Substitutions in an antibody Fv against a Corynebacterium META domain-containing protein

The starting design was an antibody Fv that sat across a loop and the neighbouring helix of its target, a META domain-containing protein from Corynebacterium. All structures and outcomes here were computed by a prediction model, not measured, and real binding may differ.

Target: MSDTSPDSPTDSPTDFTGTWVDPDGKGYLSFDGDGGITGSDACNGITTTYSVDGTTATVEPFPTTMMACGDGWSQWLLGVSTVELGDGALTVLGRDGEELGTLVPGSEPGDKPE

Starting design: VH: EVQLQESGPSLVKPSQTLSLTCSVTGDSITNNFWSWIRKFPGNKLEYMGYILNESLIYYHPSLKSRISITRDTSKNQYYLQLNSVTTEDTATYYCASLSSLVWGAGTTVTVSS VL: DIVLTQSPATLSVTPGDSVSLSCRASQSIDDFLHWYQQKSHESPRLLIKYATQLASGIPSRFSGSGSGTDFTLSINSVETEDFGMYFCQQMGYMLVTFGGGTKLEIK

Backbone model:
Amino acid sequence: MSDTSPDSPTDSPTDFTGTWVDPDGKGYLSFDGDGGITGSDACNGITTTYSVDGTTATVEPFPTTMMACGDGWSQWLLGVSTVELGDGALTVLGRDGEELGTLVPGSEPGDKPE
Amino acid sequence: EVQLQESGPSLVKPSQTLSLTCSVTGDSITNNFWSWIRKFPGNKLEYMGYILNESLIYYHPSLKSRISITRDTSKNQYYLQLNSVTTEDTATYYCASLSSLVWGAGTTVTVSS
Amino acid sequence: DIVLTQSPATLSVTPGDSVSLSCRASQSIDDFLHWYQQKSHESPRLLIKYATQLASGIPSRFSGSGSGTDFTLSINSVETEDFGMYFCQQMGYMLVTFGGGTKLEIK
């Protein structure tokens, strides 16, 4: 619906808005600030939604292809279930709470206009 | 062209560990989601799990407490371990590629005293 | 878990008949559904990938249709080599499941 601006008057909600990249690969997640996520594990597209609770965002399960890339280092992103914001990075967790990897602020591969 | 070949014992005693190897040719082990699948007597297929790499492994929930899937990139092989087998684990076991949708020939394992 | 329900369980036909086999998913899997044929003592043979795409080397009498939750494998003019088991497989949501199978047998 409407954009969830960072100016929350009564809470200090965690703001996941922006692009978070795998420093060791080409995978990324972009949070639109309105409950939407787009991204890629390097060769499979990600389109889904999220909801925020504290410093955690829960990612809705999403259909996707299961293509293996030549650099499989970012494909752990396909398993994302939750992300936890801390120290300026996202810790990406799987369905069983296992840590899959870390994303840091950045730009999606290729130059990004919006 | 991807080719897969299963190898391992054809007979395993109850309570032991079933260990199978899949040898892959025509592709690097790092370039695919590698699966184990089994077919029971009575023609029912069960998906057991897959491995992409050590950070992305899936196990069927009914097997999660006793299954392990691993790989060895230097040998271009991946492996199945199934612990504490019973006669209900008697099946034909297949390795398969999810990305290429290619199956090995299968290996029949009987669990019997 | 995504459940795939195949129907009918057994389909008895005469060579030359045209048939349709059904696979229904418990939730949408888009087009991430594959069809396999398996004859006795053989590994499964891919027929249709991604719901509608004919696999390499598969005769054109086989076709697939559907998306979402309802999928159909059609065999136009069944031949004697077509008798055997048919399975659907899905791989959406990072999950892989199989249907229970349809046995195509000679009447």

Residues are numbered sequentially along each chain, not by an antibody scheme. The light chain lay along the target loop from Pro61 to Met66. Both chains closed around target Met66, whose backbone made a hydrogen bond with heavy-chain Ser99. Heavy-chain Leu52 and Leu56 rested on the target helix at Gln75 and Trp76, and heavy-chain Lys64 formed a salt bridge with target Asp96. Each round was compared with the parent, the best design up to that point.

1. Serine in place of heavy-chain Leu56, with isoleucine in place of light-chain Phe32, was predicted to weaken binding. The leucine had covered target Trp76, and the phenylalanine had lain along target Pro63, Thr64 and Thr65. Lost nonpolar contact is a plausible cause, but the variant could not be placed reliably, so its contacts are unknown. The starting design remained the parent.

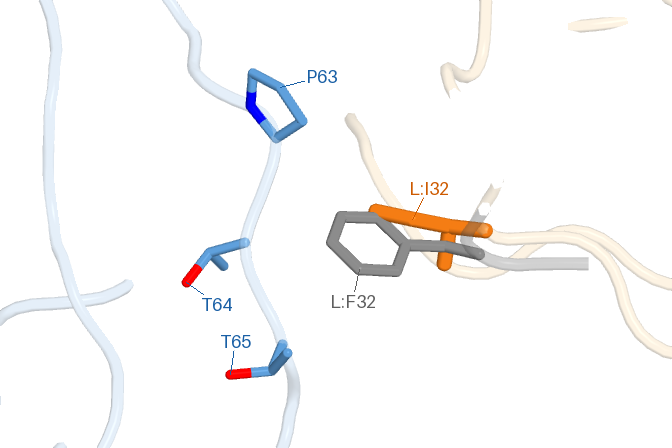
Isoleucine (orange) in place of light-chain Phe32 (gray), overlaid on the parent's pose beside target Pro63, Thr64 and Thr65 (blue). In every panel, a dashed line is a polar contact in that particular model; the text goes by what most predictions agree on, which may be fewer bonds.

2. With leucine in place of light-chain Met91 and tyrosine in place of light-chain Met94, the Fv was expected to be a much stronger binder. The methionines had both touched target Met66. The leucine only grazed target Phe62 to Thr64, but the tyrosine lay against target Gly79 and Arg95 and hydrogen-bonded to both backbones. A rigid ring tipped with a hydroxyl suits such exposed backbone, though the pair's effects cannot be separated. Both substitutions were carried forward.

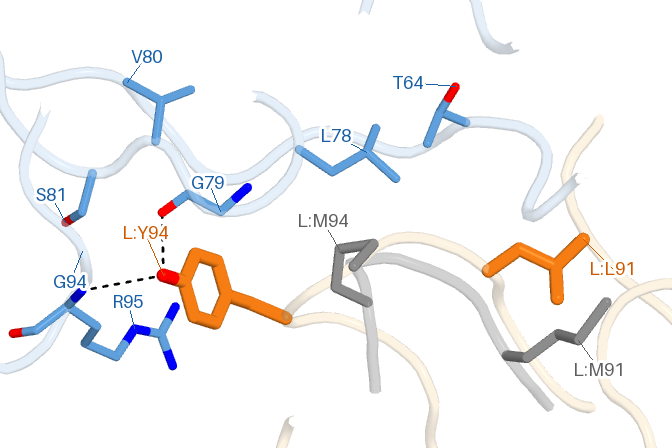
Tyrosine in place of light-chain Met94 and leucine in place of light-chain Met91, with target Thr64, Leu78, Gly79 and Arg95.

3. Valine in place of heavy-chain Ser55 and leucine in place of light-chain Phe32 were predicted to strengthen binding. The valine brushed target Trp76 and Leu100, where serine had made no lasting contact, and the leucine kept the ring's contacts with target Pro63 to Thr65. Light-chain Gly92 gained a backbone-to-backbone hydrogen bond with target Thr64, and light-chain Val96 reached target Met66, perhaps because the smaller leucine let the loops settle together. This variant became the parent.

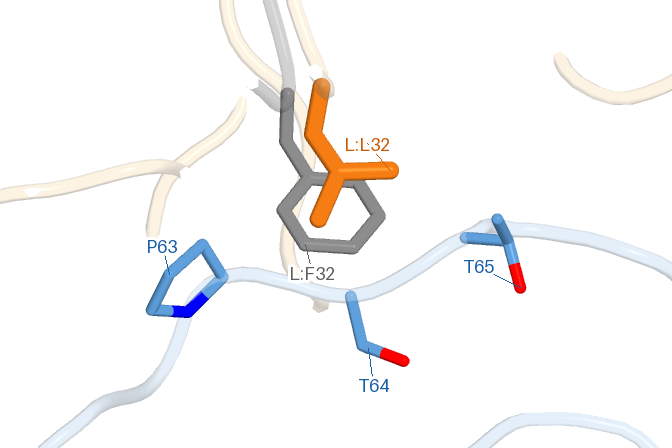
Leucine in place of light-chain Phe32, with target Pro63, Thr64 and Thr65.

4. Isoleucine in place of heavy-chain Leu98 and threonine in place of light-chain Ile29 were predicted to weaken binding greatly. The new isoleucine still met target Met66, but the smaller, more polar threonine hardly reached target Pro63. Light-chain Tyr93 also moved from target Leu78 and Gly79 toward Pro61 and Phe62, suggesting that the light chain had reseated. The parent was kept.

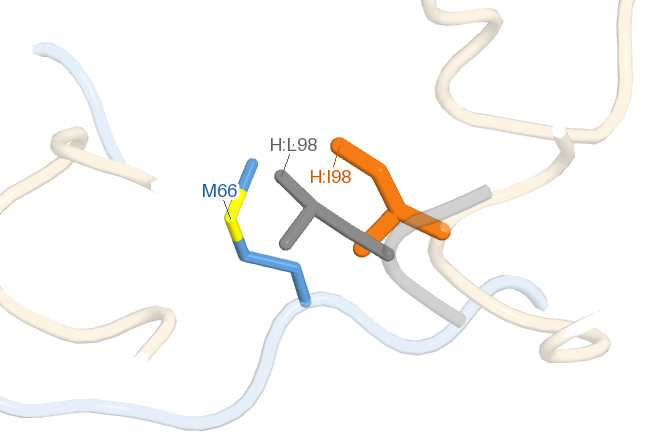
Isoleucine in place of heavy-chain Leu98, with target Met66.

5. This round put tryptophan in place of light-chain Tyr93 and methionine in place of light-chain Tyr94, and the result was expected to be a far weaker binder. The tryptophan engaged target Phe62 instead of Met66, Leu78 and Gly79. Methionine, lacking a hydroxyl, lost the hydrogen bonds to target Gly79 and Arg95, consistent with the tyrosine having mattered in round 2. Neither substitution was retained.

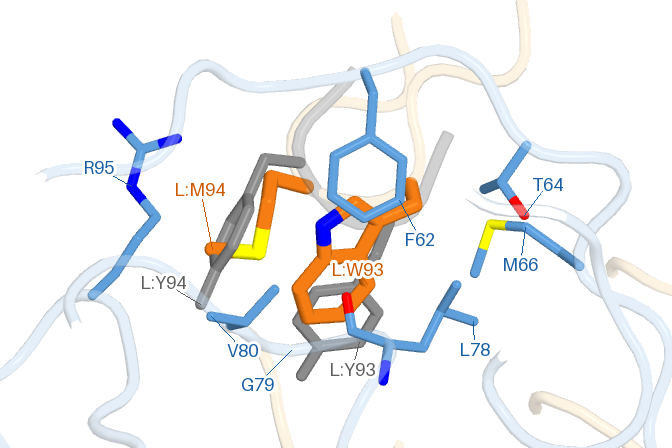
Tryptophan and methionine in place of light-chain Tyr93 and Tyr94, with target Phe62, Met66, Leu78, Gly79 and Arg95.

6. Glycine in place of heavy-chain Asn32, together with tryptophan in place of light-chain Tyr50, was predicted to weaken binding sharply. Locally little changed: the glycine stayed marginal near target Ala68, and the tryptophan still rested on target Thr65. The cost may have been indirect, since heavy-chain Phe33 left target Met67 and light-chain Gly92 lost its bond to target Thr64. The parent stood.

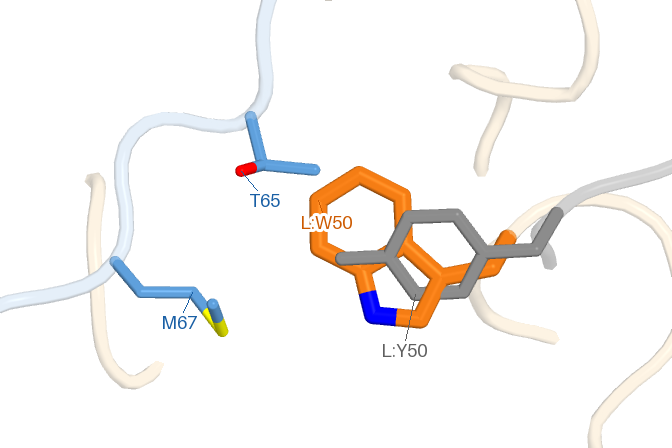
Tryptophan in place of light-chain Tyr50, with target Thr65 and Met67.

7. With valine in place of light-chain Leu32 and isoleucine in place of light-chain Leu95, a much weaker binder was expected. The valine kept target Pro63 and Thr64 but fell short of Thr65, and the isoleucine lost the leucine's hold on target Pro61 to Pro63. Both newcomers branch close to the backbone, which may fit this stretch less well than leucine does. Both were dropped.

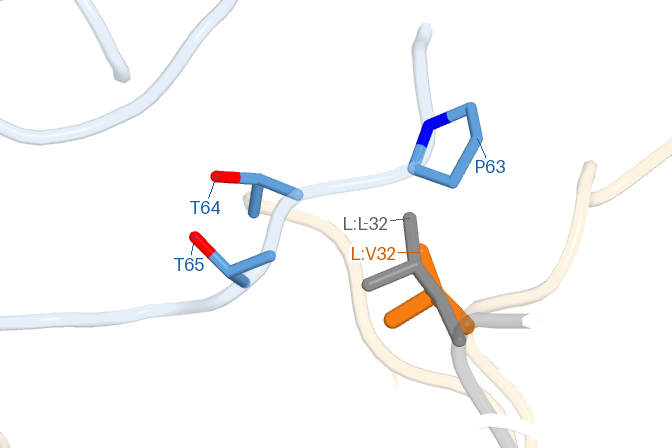
Valine in place of light-chain Leu32, with target Pro63, Thr64 and Thr65.

8. Alanine in place of heavy-chain Leu52 and phenylalanine in place of heavy-chain Leu98 were predicted to weaken binding severely. The first leucine had lain against target Ala68 and Gln75, the second against target Met66. One change may have left a gap and the other caused crowding, but no dependable pose emerged to show either. The parent was unchanged.

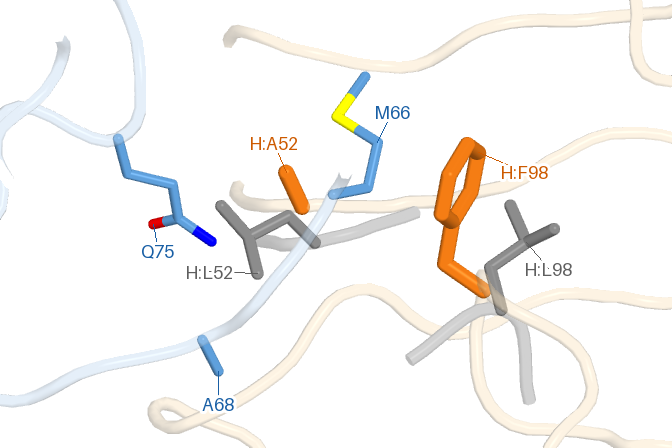
Alanine and phenylalanine in place of heavy-chain Leu52 and Leu98, with target Met66, Ala68 and Gln75.

9. The variant with leucine in place of heavy-chain Asn31 and tryptophan in place of light-chain Tyr50 was expected to be a far weaker binder. The leucine remained peripheral near target Ala68, and the tryptophan kept target Thr65. As in round 6, light-chain Gly92 lost its bond to target Thr64. That recurrence casts suspicion on the bulkier ring, although it was never tried alone. The variant was set aside.

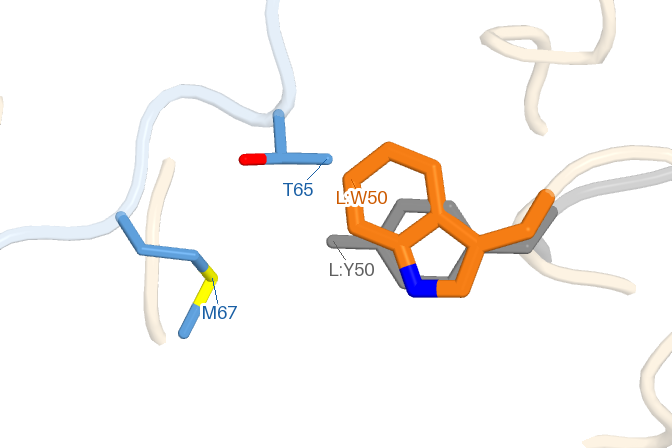
Tryptophan in place of light-chain Tyr50, beside target Thr65 and Met67.

10. Alanine in place of light-chain Gly92 and asparagine in place of light-chain Tyr94 were predicted to weaken binding greatly. The alanine gave up the backbone bond to target Thr64, perhaps because that geometry needs glycine's flexibility. The asparagine bonded to the backbone of target Leu78 but did not replace the ring's contacts with target Gly79 and Arg95. Neither went forward.

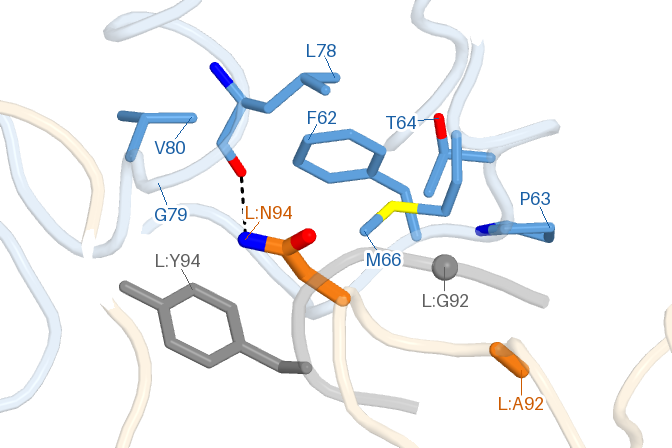
Asparagine and alanine in place of light-chain Tyr94 and Gly92, with target Phe62, Thr64, Leu78 and Gly79.

11. Putting glycine in place of heavy-chain Leu52 and isoleucine in place of light-chain Tyr50 gave what was expected to be a much weaker binder. The glycine lost target Ala68 and only skimmed Gln75, while the isoleucine let go of target Thr65. The whole Fv shifted, bringing heavy-chain Phe33 onto target Trp73 and Gln75, so the original side chains probably helped set its orientation. The parent was retained.

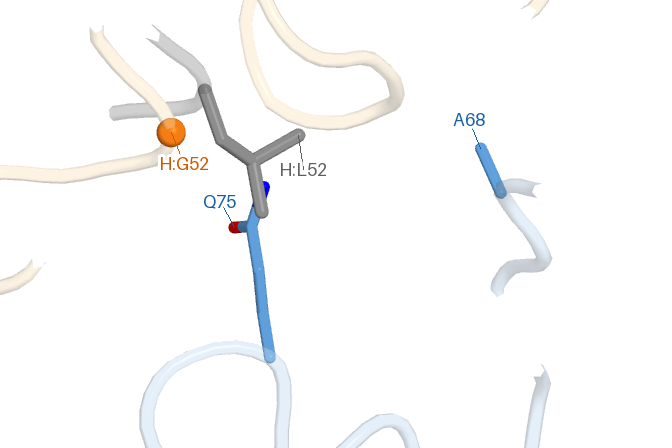
Glycine in place of heavy-chain Leu52, with target Ala68 and Gln75.

12. Aspartate in place of heavy-chain Asn31, with arginine in place of light-chain Tyr94, was predicted to weaken binding sharply. Like the asparagine, the aspartate only grazed target Ala68 and Gly70. The arginine lost the tyrosine's hydrogen bonds and brought its positive charge close to that of target Arg95, a likely repulsion. Both were discarded.

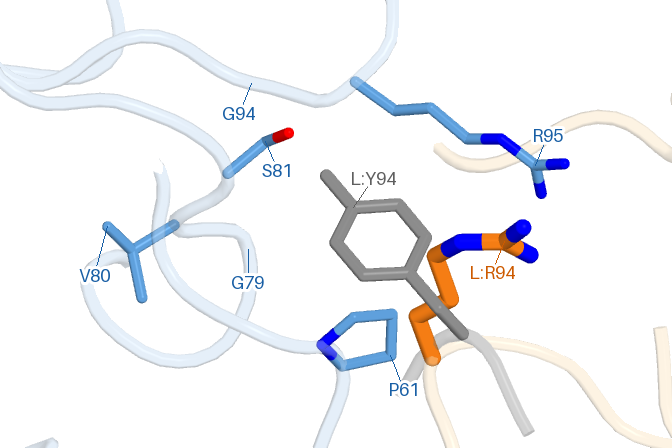
Arginine in place of light-chain Tyr94, with target Pro61, Gly79 and Arg95.

13. With proline in place of light-chain Gly92 and glutamate in place of light-chain Tyr94, the Fv was expected to be a far weaker binder. The glutamate formed a salt bridge with target Arg95 but lost the tyrosine's bonds to the target backbone. Proline, which is rigid and has no amide hydrogen, lost the bond to target Thr64. Complementary charge was evidently not enough in this pairing, and the parent stayed.

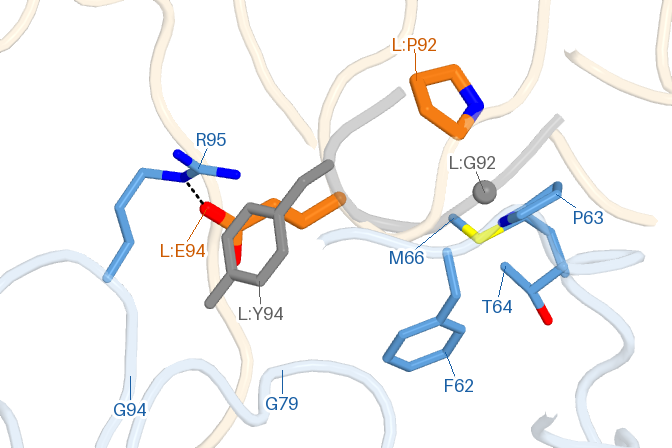
Glutamate and proline in place of light-chain Tyr94 and Gly92, with target Thr64, Gly79 and Arg95.

14. Isoleucine in place of heavy-chain Leu52 and glutamate in place of light-chain Tyr93 were predicted to weaken binding severely. The leucine had touched target Ala68 and Gln75, and the tyrosine had covered target Met66, Leu78 and Gly79. Burying a carboxylate on that nonpolar patch would probably be costly, but the variant's placement was too uncertain to tell. It was not kept.

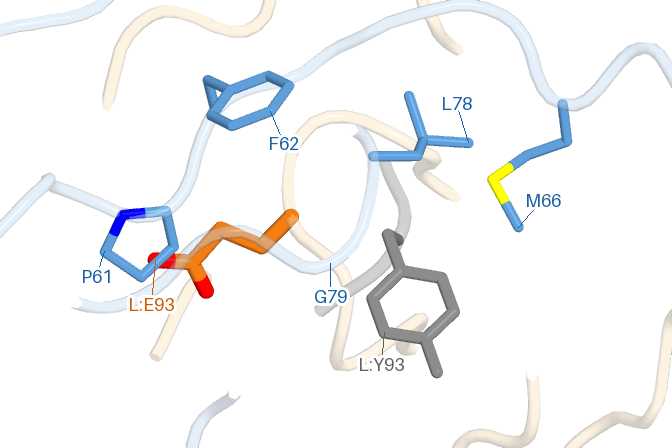
Glutamate in place of light-chain Tyr93, overlaid on the parent's pose with target Met66, Leu78 and Gly79.

15. Valine went in place of both light-chain Ile29 and light-chain Tyr94, and a much weaker binder was expected. The first valine scarcely reached target Pro63. The second only brushed target Arg95, with no hydroxyl to replace the lost hydrogen bonds. Both seemed too short for their sites, and the parent was unchanged.

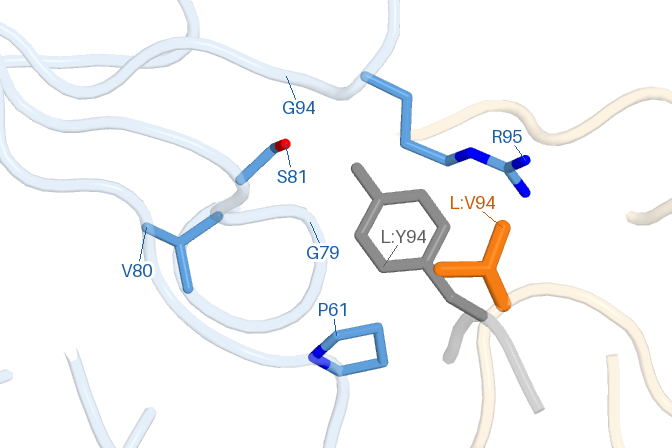
Valine in place of light-chain Tyr94, with target Pro61, Gly79 and Arg95.

16. Valine in place of light-chain Leu32 and arginine in place of light-chain Tyr94 were predicted to weaken binding greatly. The valine held target Pro63 but lost Thr64 and Thr65. This time the arginine hydrogen-bonded to the backbone of target Gly79, without bridging to target Arg95 as tyrosine had. Light-chain Gly92 also lost its bond to target Thr64, so several losses may have added up. Neither substitution was adopted.

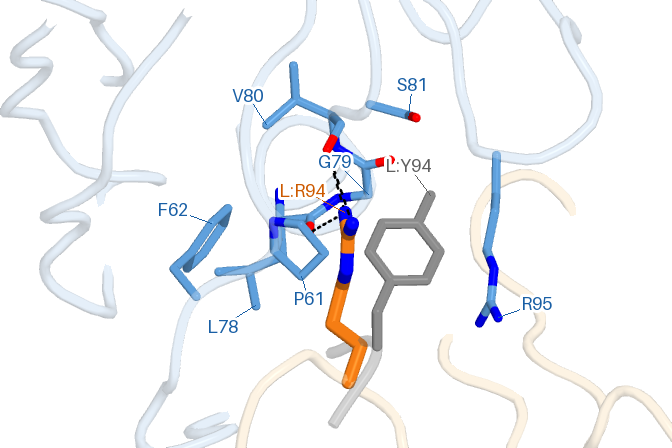
Arginine in place of light-chain Tyr94, with target Leu78, Gly79 and Arg95.

17. The Fv carrying aspartate in place of heavy-chain Asn31 and phenylalanine in place of heavy-chain Leu56 was expected to be a far weaker binder. The aspartate stayed at the edge, while the phenylalanine kept target Trp76 and added Gln75. Apart from the loss of the bond between light-chain Gly92 and target Thr64, the contacts offer little to explain so large an effect. The parent stood.

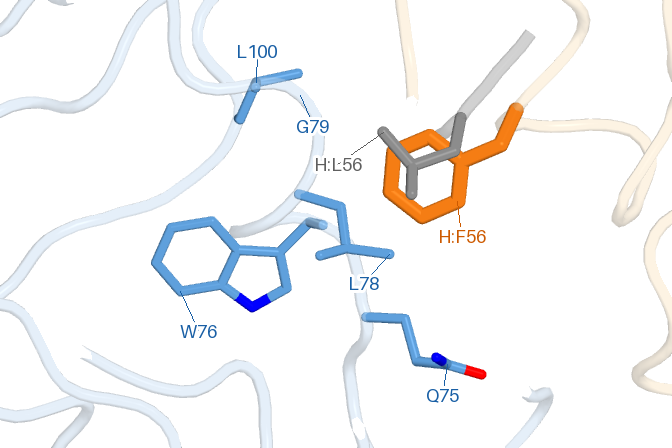
Phenylalanine in place of heavy-chain Leu56, with target Gln75, Trp76 and Leu100.

18. Isoleucine in place of light-chain Gly92 and threonine in place of light-chain Tyr94 were predicted to weaken binding sharply. The isoleucine traded the bond to target Thr64 for contact with target Phe62 and Pro63, apparently displacing light-chain Leu95 from them. The short threonine only skimmed target Pro61 and Arg95 and made none of the tyrosine's hydrogen bonds. Both were dropped.

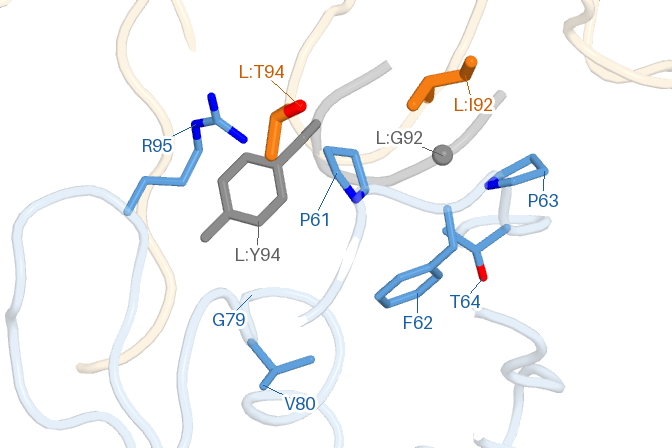
Threonine and isoleucine in place of light-chain Tyr94 and Gly92, with target Phe62, Pro63, Thr64 and Arg95.

The best design was the one from round 3, carrying heavy-chain Val55 and light-chain Leu32, Leu91 and Tyr94. Its interface was modelled with confidence, and it was expected to be a much stronger binder than the start.

Final design: VH: EVQLQESGPSLVKPSQTLSLTCSVTGDSITNNFWSWIRKFPGNKLEYMGYILNEVLIYYHPSLKSRISITRDTSKNQYYLQLNSVTTEDTATYYCASLSSLVWGAGTTVTVSS VL: DIVLTQSPATLSVTPGDSVSLSCRASQSIDDLLHWYQQKSHESPRLLIKYATQLASGIPSRFSGSGSGTDFTLSINSVETEDFGMYFCQQLGYYLVTFGGGTKLEIK

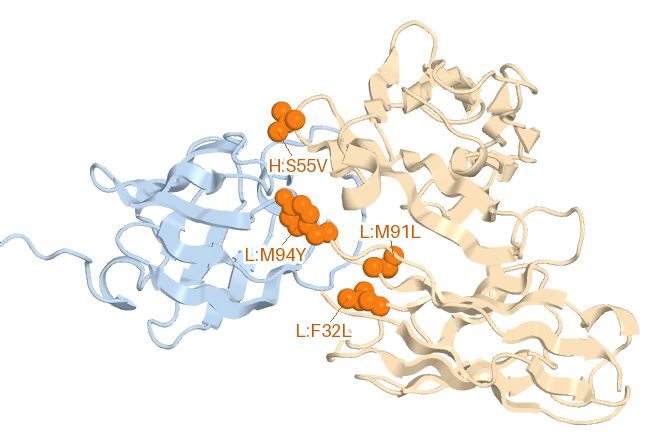
The final complex, with the target pale blue, the binder pale orange and the side chains that differ from the start as orange spheres.

The predictions favor a binder that wraps target Met66 in aromatic and aliphatic side chains, here heavy-chain Phe33, Tyr50 and Leu98 and light-chain Leu91, Tyr93 and Val96. Around that core they favor hydrogen bonds to the target's backbone: heavy-chain Ser99 to Met66, a glycine at light-chain 92 to Thr64, and a tyrosine at light-chain 94 spanning Gly79 and Arg95. The target stretch from Pro61 to Thr65 was best matched by medium-sized aliphatic residues, light-chain Ile29, Leu32 and Leu95, with light-chain Tyr50 alongside. Heavy-chain Leu52 and Leu56 covered the target helix, and heavy-chain Lys64 paired with target Asp96.

Because substitutions came in pairs, these preferences remain inferences. With that caution, the predictions argue against shortening the aliphatic contacts, adding bulk at light-chain 50 or heavy-chain 56 and 98, giving light-chain 92 a side chain, or replacing either tyrosine at light-chain 93 and 94, even to gain a salt bridge. They also favor checking the whole interface after any change, since many variants expected to bind more weakly had lost the backbone bond to target Thr64 through substitutions made elsewhere.